The target is the small subunit of an NAD(P)H nitrite reductase from Paenibacillaceae, or possibly one domain of it.

Target sequence: MNVTQTEVYVGQVQDFLMQIGRVVVVGDTELAIFRTSDDTLYAVENSSPHPKGGPLAEGIVSGYYLYDPLHDWKIDLRSGEVQAPDRGTAVTYPVIVEGDRVKVCLRHQAIPVELK

The site spans strands and loops. Target M18, I20, I60 and Y67 offer hydrophobic surface, Q19 and S62 offer hydrogen bonds, and D72, K74 and D86 carry charge. Facing them is a 72-residue helical minibinder.

Starting binder: MPDFDEAMGNVRLARRLANEAKAKGNLEAAREVVIKYFDEFVEKYGDEKNPETRIIIRRIMRKFLRLLREVA

In silico complex, binder last:
């Protein structure tokens, strides 16, 4: 059985408070999902690209930038790119909004298939 | 070291205005006020490079975030 990219329902838009991150766990993937003040939703893996790691969900969001809660790195939510003078990339996932339903696109083989 | 007394005053002002809106039953207005002051603070200080100063800025950002959660 082959696994392709999967759209996973993660909630309704109103479940995501503006500028406040929310943790959503899908299988083995822990997501941090943010709603910006222009009602755009962004999803990243809840793991800082900083060498010391740490969660991102309690980070501070303004515009499309996320400020890492432990390390103060500024991260562009659109690309995951850490802004200068720091360097790194957060893992991002596409978000699909259909009406008030929010889905996240997991990567190829996002849900492992157990073979018999 | 930047002077953050104005920033702390804005946290208190945002709280007062948000509580006034909340008392009138307007949670949307309360959130809008907090977001406005929050975004203005981040606009002014979000690009700070100095590590010691960034710690203080994060503390103030968390005060705004806590307030935003209280009116959510």
């Amino acid at each position: 059985m082959n696994v392709t990219q999967t759209e996973v329902y993660v909630g309704q838009v109103q479940d995501f408070l503006m500028q406040i991150g929310r943790v959503v766990v899908v299988g083995d993937t822990e997501l941090a999902i943010f709603r910006t003040s222009d009602d755009t939703l962004y999803a990243v893996e809840n793991s800082s690209p900083h060498p010391k790691g740490g969660p991102l969900a309690e980070g501070i969001v303004s515009g499309y930038y996320l400020y890492d809660p432990l390390h103060d790195w500024k991260i562009d939510l659109r690309s995951g790119e850490v802004q200068a003078p720091d360097r790194g990339t957060a893992v991002t996932y596409p978000v699909i909004v259909e009406g008030d339903r929010v889905k996240v696109c997991l990567r190829h083989q996002a849900i492992p298939v157990e073979l018999k | 070291m930047p002077d953050f007394d104005e920033a702390m005053g804005n946290v208190r002002l945002a709280r007062r205005l948000a509580n006034e809106a909340k008392a009138k039953g307007n949670l949307e207005a309360a959130r809008e006020v907090v977001i406005k002051y929050f975004d203005e603070f981040v606009e002014k200080y979000g690009d700070e490079k100095n590590p010691e100063t960034r710690i203080i800025i994060r503390r103030i950002m968390r005060k705004f975030l806590r307030l935003l959660r209280e009116v959510a």

The binder makes contact mainly through helix 2, helix 3 and the loop between them. All structures and binding changes here are computed, and none is confirmed by measurement. Each variant is compared with the parent sequence, meaning the best design up to that point, and every swap is in the binder.

## Variant 1: A72→Q

Benchmarked against the parent sequence, A72→Q ranks higher for predicted binding. The binder's C-terminal alanine only grazes target L17. Glutamine reaches farther, lying against L17 and M18 and hydrogen bonding to the M18 backbone. Binder R31, I35 and L65 also pick up contacts with target M18, Q19 and I20, respectively, so the longer side chain probably helps seat the binder against this whole loop. Q72 is carried forward.

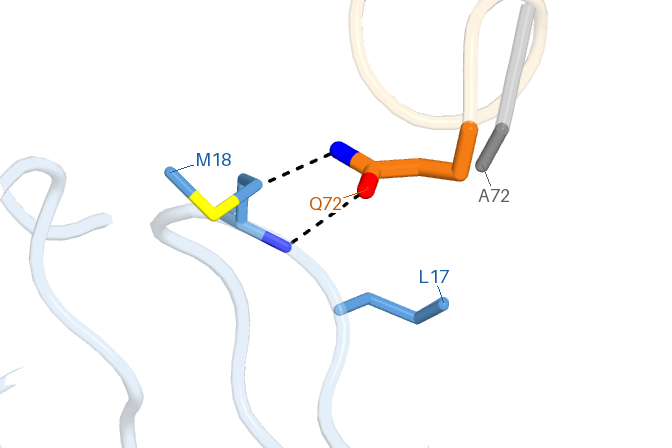
A72→Q beside target L17 and M18, with the old side chain in gray, the new one in orange and target residues in blue. These views use one predicted model apiece and draw its polar contacts as dashes; only those that persist from model to model count as bonds in the text.

## Variant 2: N19→H + Q72→A

It seems that N19→H + Q72→A is unfavorable to predicted binding. Binder position 19, on helix 1, has no lasting target contact as either residue. Restoring alanine at 72 gives up the hydrogen bond to target M18 and leaves only a light touch on L17 and I20, while binder R31, F38 and L65 lose contacts too. That mirrors variant 1 and points to the alanine, although the histidine is not tested alone. Both swaps are dropped.

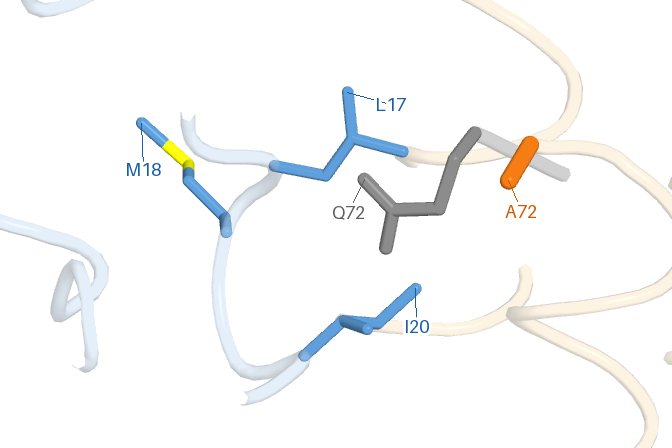
Q72→A with target L17, M18 and I20.

## Variant 3: R58→V

With R58→V present, the binder's hold is predicted to loosen sharply. In the parent sequence, this helix 3 arginine rests against target P69 and L70 and hydrogen bonds to their backbone. Valine is short and has no side-chain donor, so it cannot do that job. The variant yields no reliable bound arrangement at all, which suggests that a long, polar side chain here helps position the binder. R58 stays.

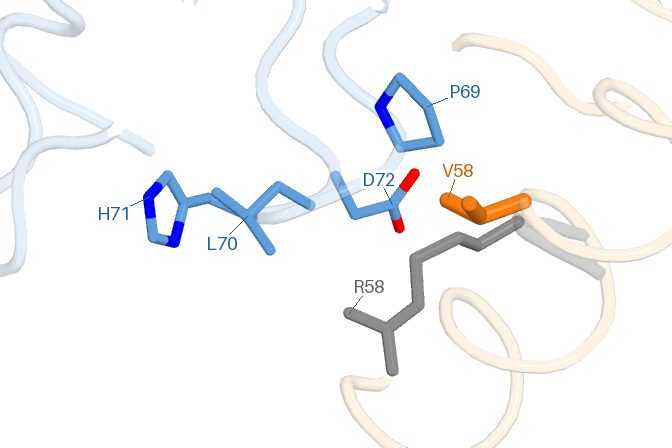
R58→V near target P69, L70, H71 and D72, with the variant overlaid on the earlier pose.

## Variant 4: K24→R

The binder is changed by K24→R, with essentially no net effect on computed binding. Neither side chain makes sustained contact with the target from this spot on helix 1, and the positive charge is preserved. The parent sequence keeps its lysine.

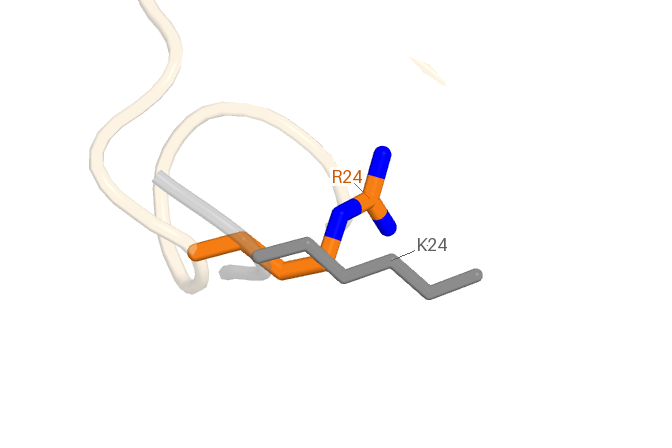
K24→R, with no target residue close enough to draw.

## Variant 5: D39→E

Incorporating D39→E is expected to reduce affinity greatly. From helix 2, the aspartate hydrogen bonds to target Q19 and S62, bridging a loop and a strand. Glutamate keeps neither bond, and the binder docks differently. The charge is identical, so the likely problem is geometry: one extra methylene may carry the carboxylate past its partners. D39 stays.

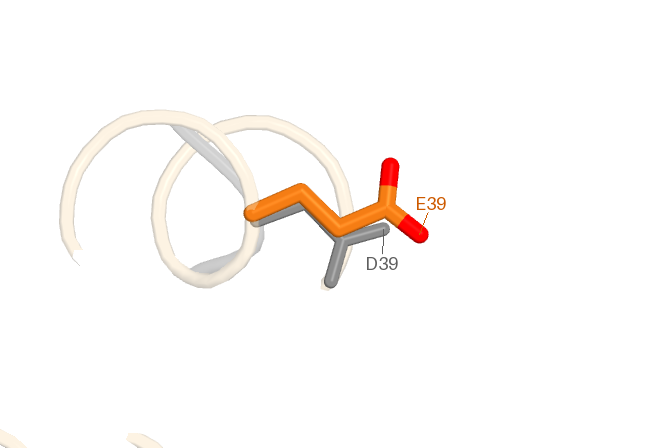
D39→E, with the old binder overlaid on the new pose and no target residue close enough to draw.

## Variant 6: K49→M

Against the parent sequence, K49→M ranks far lower for predicted binding. The lysine, in the loop between helices 2 and 3, leans on target P85. Methionine has no stable contact, and the pose changes. Losing that small contact hardly explains so large a drop. The missing positive charge near target D86 may matter, but that is an inference. K49 is retained.

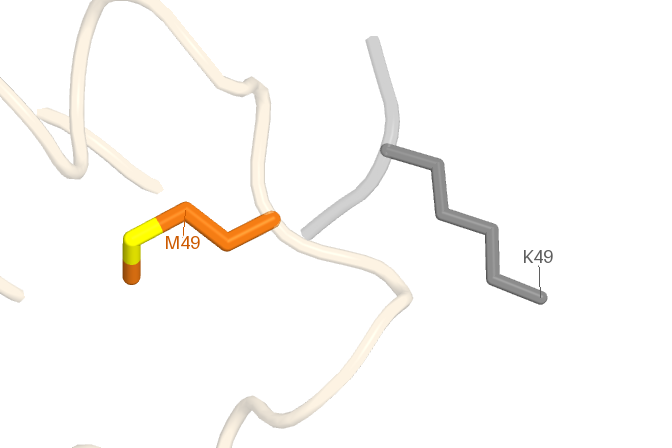
K49→M, with the old binder superposed on the new pose and no target residue within drawing range.

## Variant 7: R54→L + R69→K

In the model, R54→L + R69→K appears unfavorable to binding. Both sit on helix 3. R54 forms salt bridges with target D72 and D86 and hydrogen bonds to the D72 backbone, while binder R69 lies against target I20. Neither replacement stays in contact, and the binder shifts to another pose. Removing a cation from an acidic patch is the more obvious cost, but the swaps cannot be separated here. Neither is kept.

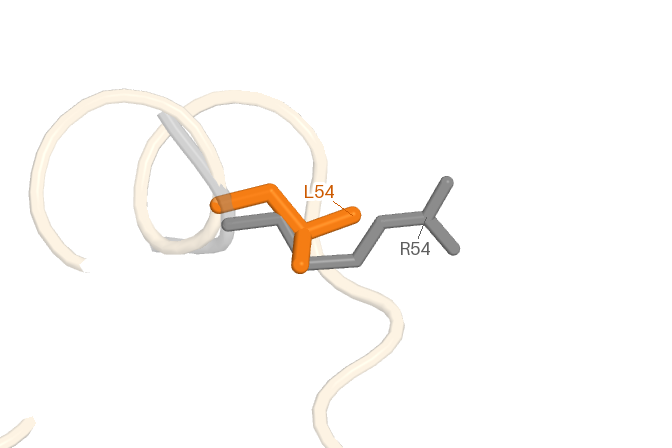
R54→L, with the old binder overlaid on the new pose and no target residue near enough to show.

## Variant 8: L68→V

Provided L68→V is present, the modelled hold on the target loosens. Near the end of helix 3, leucine and valine both touch target I20 and I60. Elsewhere the contacts reshuffle: binder R31, for example, trades target M18 for L17, and K49 leaves target P85. These changes give no clear explanation. Valine may fill the space less well, and its β-branching is generally less suited to a helix. L68 stays.

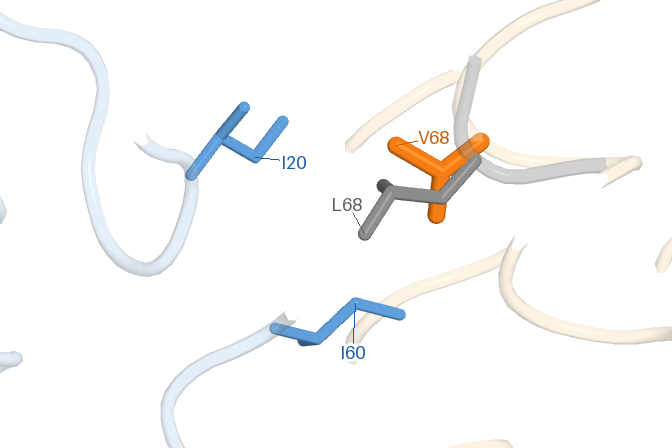
L68→V with target I20 and I60, the old binder overlaid on the new pose.

## Variant 9: R31→K + R58→K

The binder takes R31→K + R58→K, and what follows is a large predicted enhancement of binding. On helix 2, K31 touches target M18 just as arginine does. K58 keeps a hydrogen bond to the target P69 backbone and gives up L70, but now lies against target D72 and forms a salt bridge with it.

Nearby, binder D47 gains a hydrogen bond to target Y67, and K49 replaces R54 as the partner of target D86. The compact lysine tip may let this charged network settle better, though neither swap is isolated and so neither can take the credit. Both are carried forward.

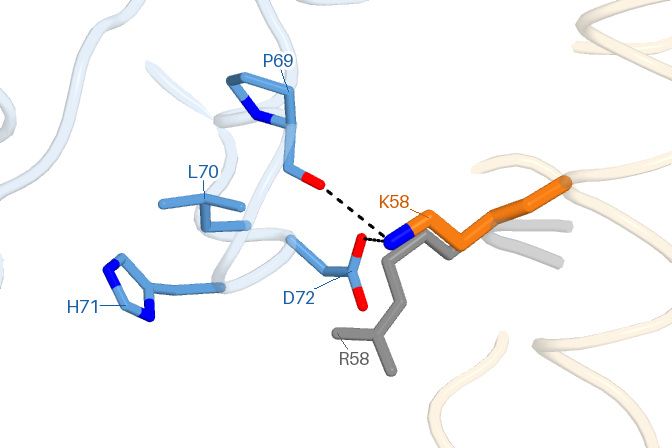
R58→K beside target P69, L70, H71 and D72.

## Variant 10: R54→F

Introducing R54→F lowers the expected affinity. The ring lies against target H71 and D72 but cannot replace the arginine's salt bridge to D72. Binder K49 picks up a salt bridge to that aspartate, while D47 loses its bond to target Y67 and K58 loses its bond to the target P69 backbone. Together with variant 7, this suggests that position 54 needs charge more than hydrophobic bulk. R54 stays.

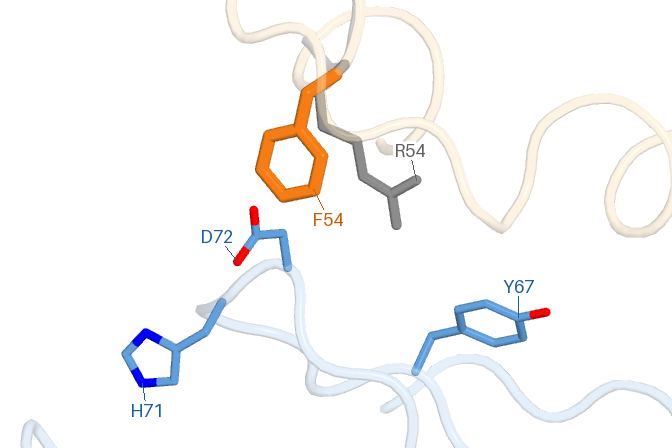
R54→F with target Y67, H71 and D72.

## Variant 11: Y45→W

Compared with the parent sequence, Y45→W ranks about equally for predicted binding. Neither aromatic side chain engages the target consistently from the end of helix 2, so the larger ring seems to have nothing to add. Y45 is retained.

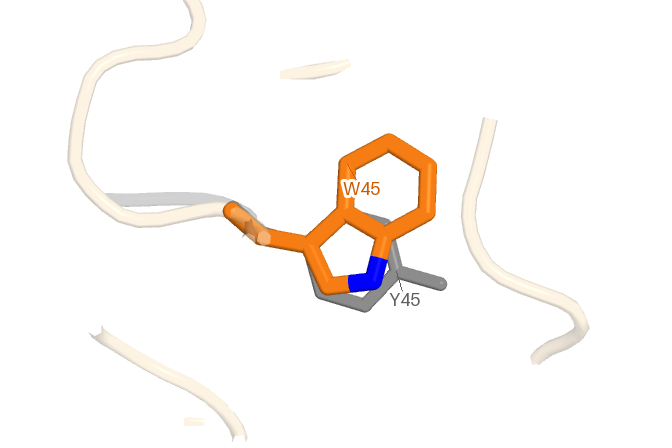
Y45→W, with no target residue close enough to show.

## Variant 12: L65→Q

Placed in the parent sequence, L65→Q looks favorable to predicted binding. The helix 3 leucine contacts only target I20. Glutamine keeps that contact, adds I60 and hydrogen bonds to the backbone of target E58 and G59. Binder R62 also gains a bond to the E58 backbone, and L68 reaches target Q19.

This patch has exposed backbone beside its hydrophobic side chains. Glutamine probably suits it because its methylenes can pack while its amide satisfies polar groups that leucine cannot. Q65 is carried forward.

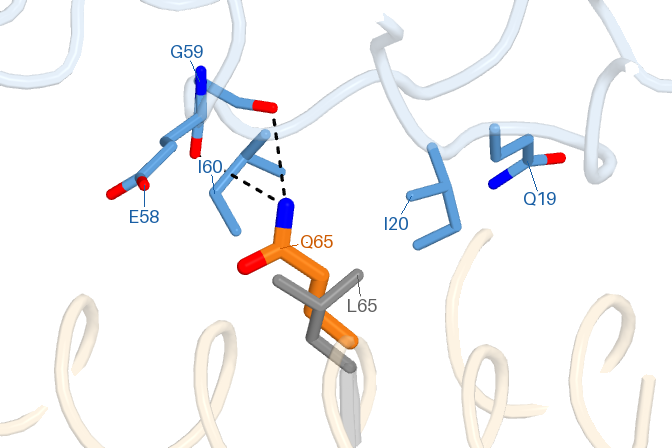
L65→Q among target Q19, I20, E58, G59 and I60.

## Variant 13: G46→M

With G46→M in place, the binder's grip is predicted to weaken. The glycine, in the loop after helix 2, just brushes target Y67, whereas methionine makes real contact with both I60 and Y67. However, neighboring binder D47 loses its hydrogen bond to Y67 and its packing against target K74, and I35 leaves target Q19. The added bulk, or the loss of glycine's backbone freedom, apparently costs more than the new packing earns. G46 stays.

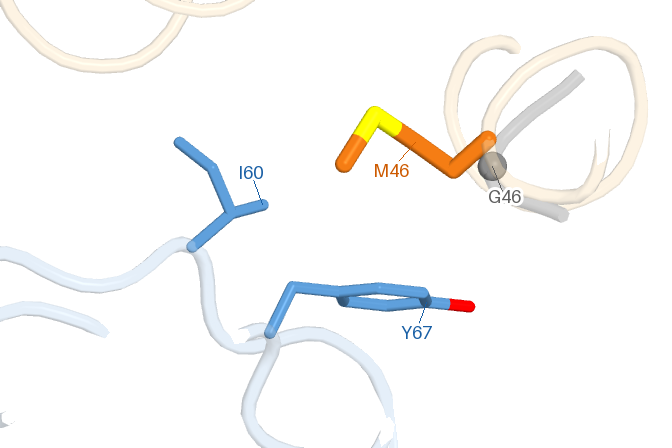
G46→M next to target I60 and Y67.

## Variant 14: K31→R + Q65→E

The swaps are K31→R + Q65→E, and the computed result is a severe impairment of binding. K31 touches target M18, close to the like-charged target R35, and Q65 holds the target's E58–G59 backbone while contacting I20 and I60. Both positions lose contact in a changed pose.

Glutamate lacks glutamine's amide donor and brings negative charge toward target E58, which makes it a plausible culprit. Still, the arginine undoes part of variant 9 and could contribute. Both are discarded.

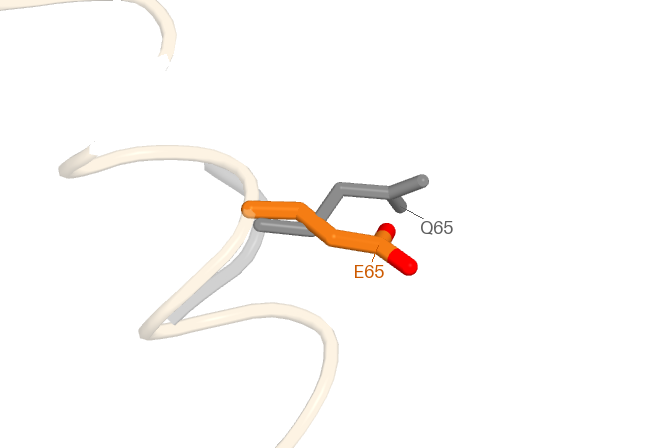
Q65→E, with the old binder superposed on the new pose and no target residue close enough to draw.

## Variant 15: M61→V

Incorporating M61→V is predicted to cut affinity substantially. Either residue contacts target I60 from the middle of helix 3, but the surroundings change. Binder F38 and V42 gain contacts, while I35, D47 and K58 lose their packing against target Q19, K74 and D72, respectively. Perhaps the shorter valine makes the helices settle differently over I60, although the contacts alone do not account for the size of the loss. M61 stays.

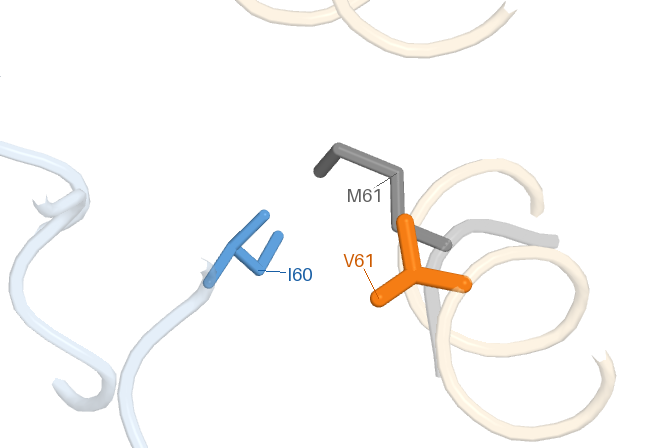
M61→V against target I60.

## Variant 16: I35→H + M61→S

Measured against the parent sequence in the predictions, I35→H + M61→S ranks far lower for binding. Binder I35, on helix 2, nestles against target M18, Q19 and S37, and M61 covers target I60. The more polar replacements keep none of this, and the binder docks differently. Variant 15 already suggests that shortening M61 is costly, so the histidine's share is unknown. Neither swap is kept.

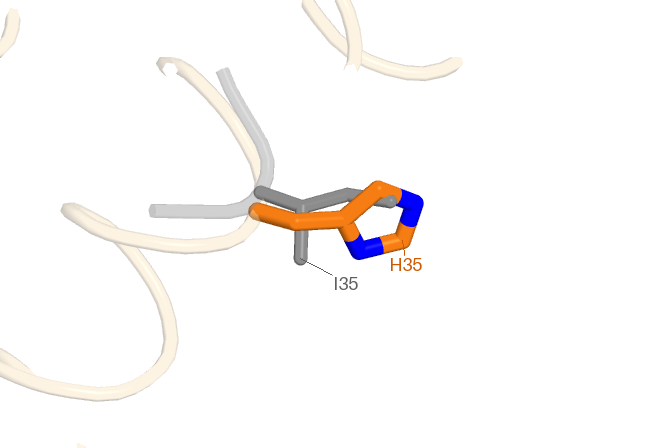
I35→H, with the old binder overlaid on the new pose and no target residue within drawing range.

## The resulting design

The best design is variant 12, which carries R31→K + R58→K + L65→Q + A72→Q relative to the start. Its predicted binding ranks far above the starting binder's, and its interface is modelled with confidence.

Final binder: MPDFDEAMGNVRLARRLANEAKAKGNLEAAKEVVIKYFDEFVEKYGDEKNPETRIIIKRIMRKFQRLLREVQ

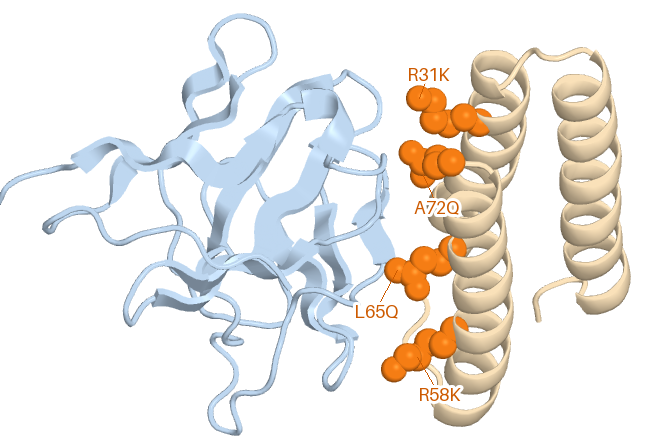
The final complex, with the target in pale blue, the binder in pale orange and side chains that differ from the start as orange spheres.

## What this target wants

The predictions favor a hydrophobic center, with binder I35 against target M18, F38 and a long M61 against I60, and V42 against Y67. Leucine is preferred over valine at binder 68. Around that center, they favor precise hydrogen bonding: a short aspartate at 39 for target Q19 and S62, and glutamines at 65 and 72 for the exposed backbone of target E58, G59 and M18.

The acidic patch at target D72 and D86 is best met by binder K49, R54 and K58, with the last favored alongside K31. Binder D47 pairs with target Y67 and K74, and does so better with glycine beside it at 46.

The predictions argue against making those cations at 49, 54 or 58 hydrophobic, lengthening D39, shortening M61 or adding bulk at 46. An acid at 65 is suspect, though never tested alone. Conservative swaps at binder 24 and 45, which lack sustained target contact, make little predicted difference.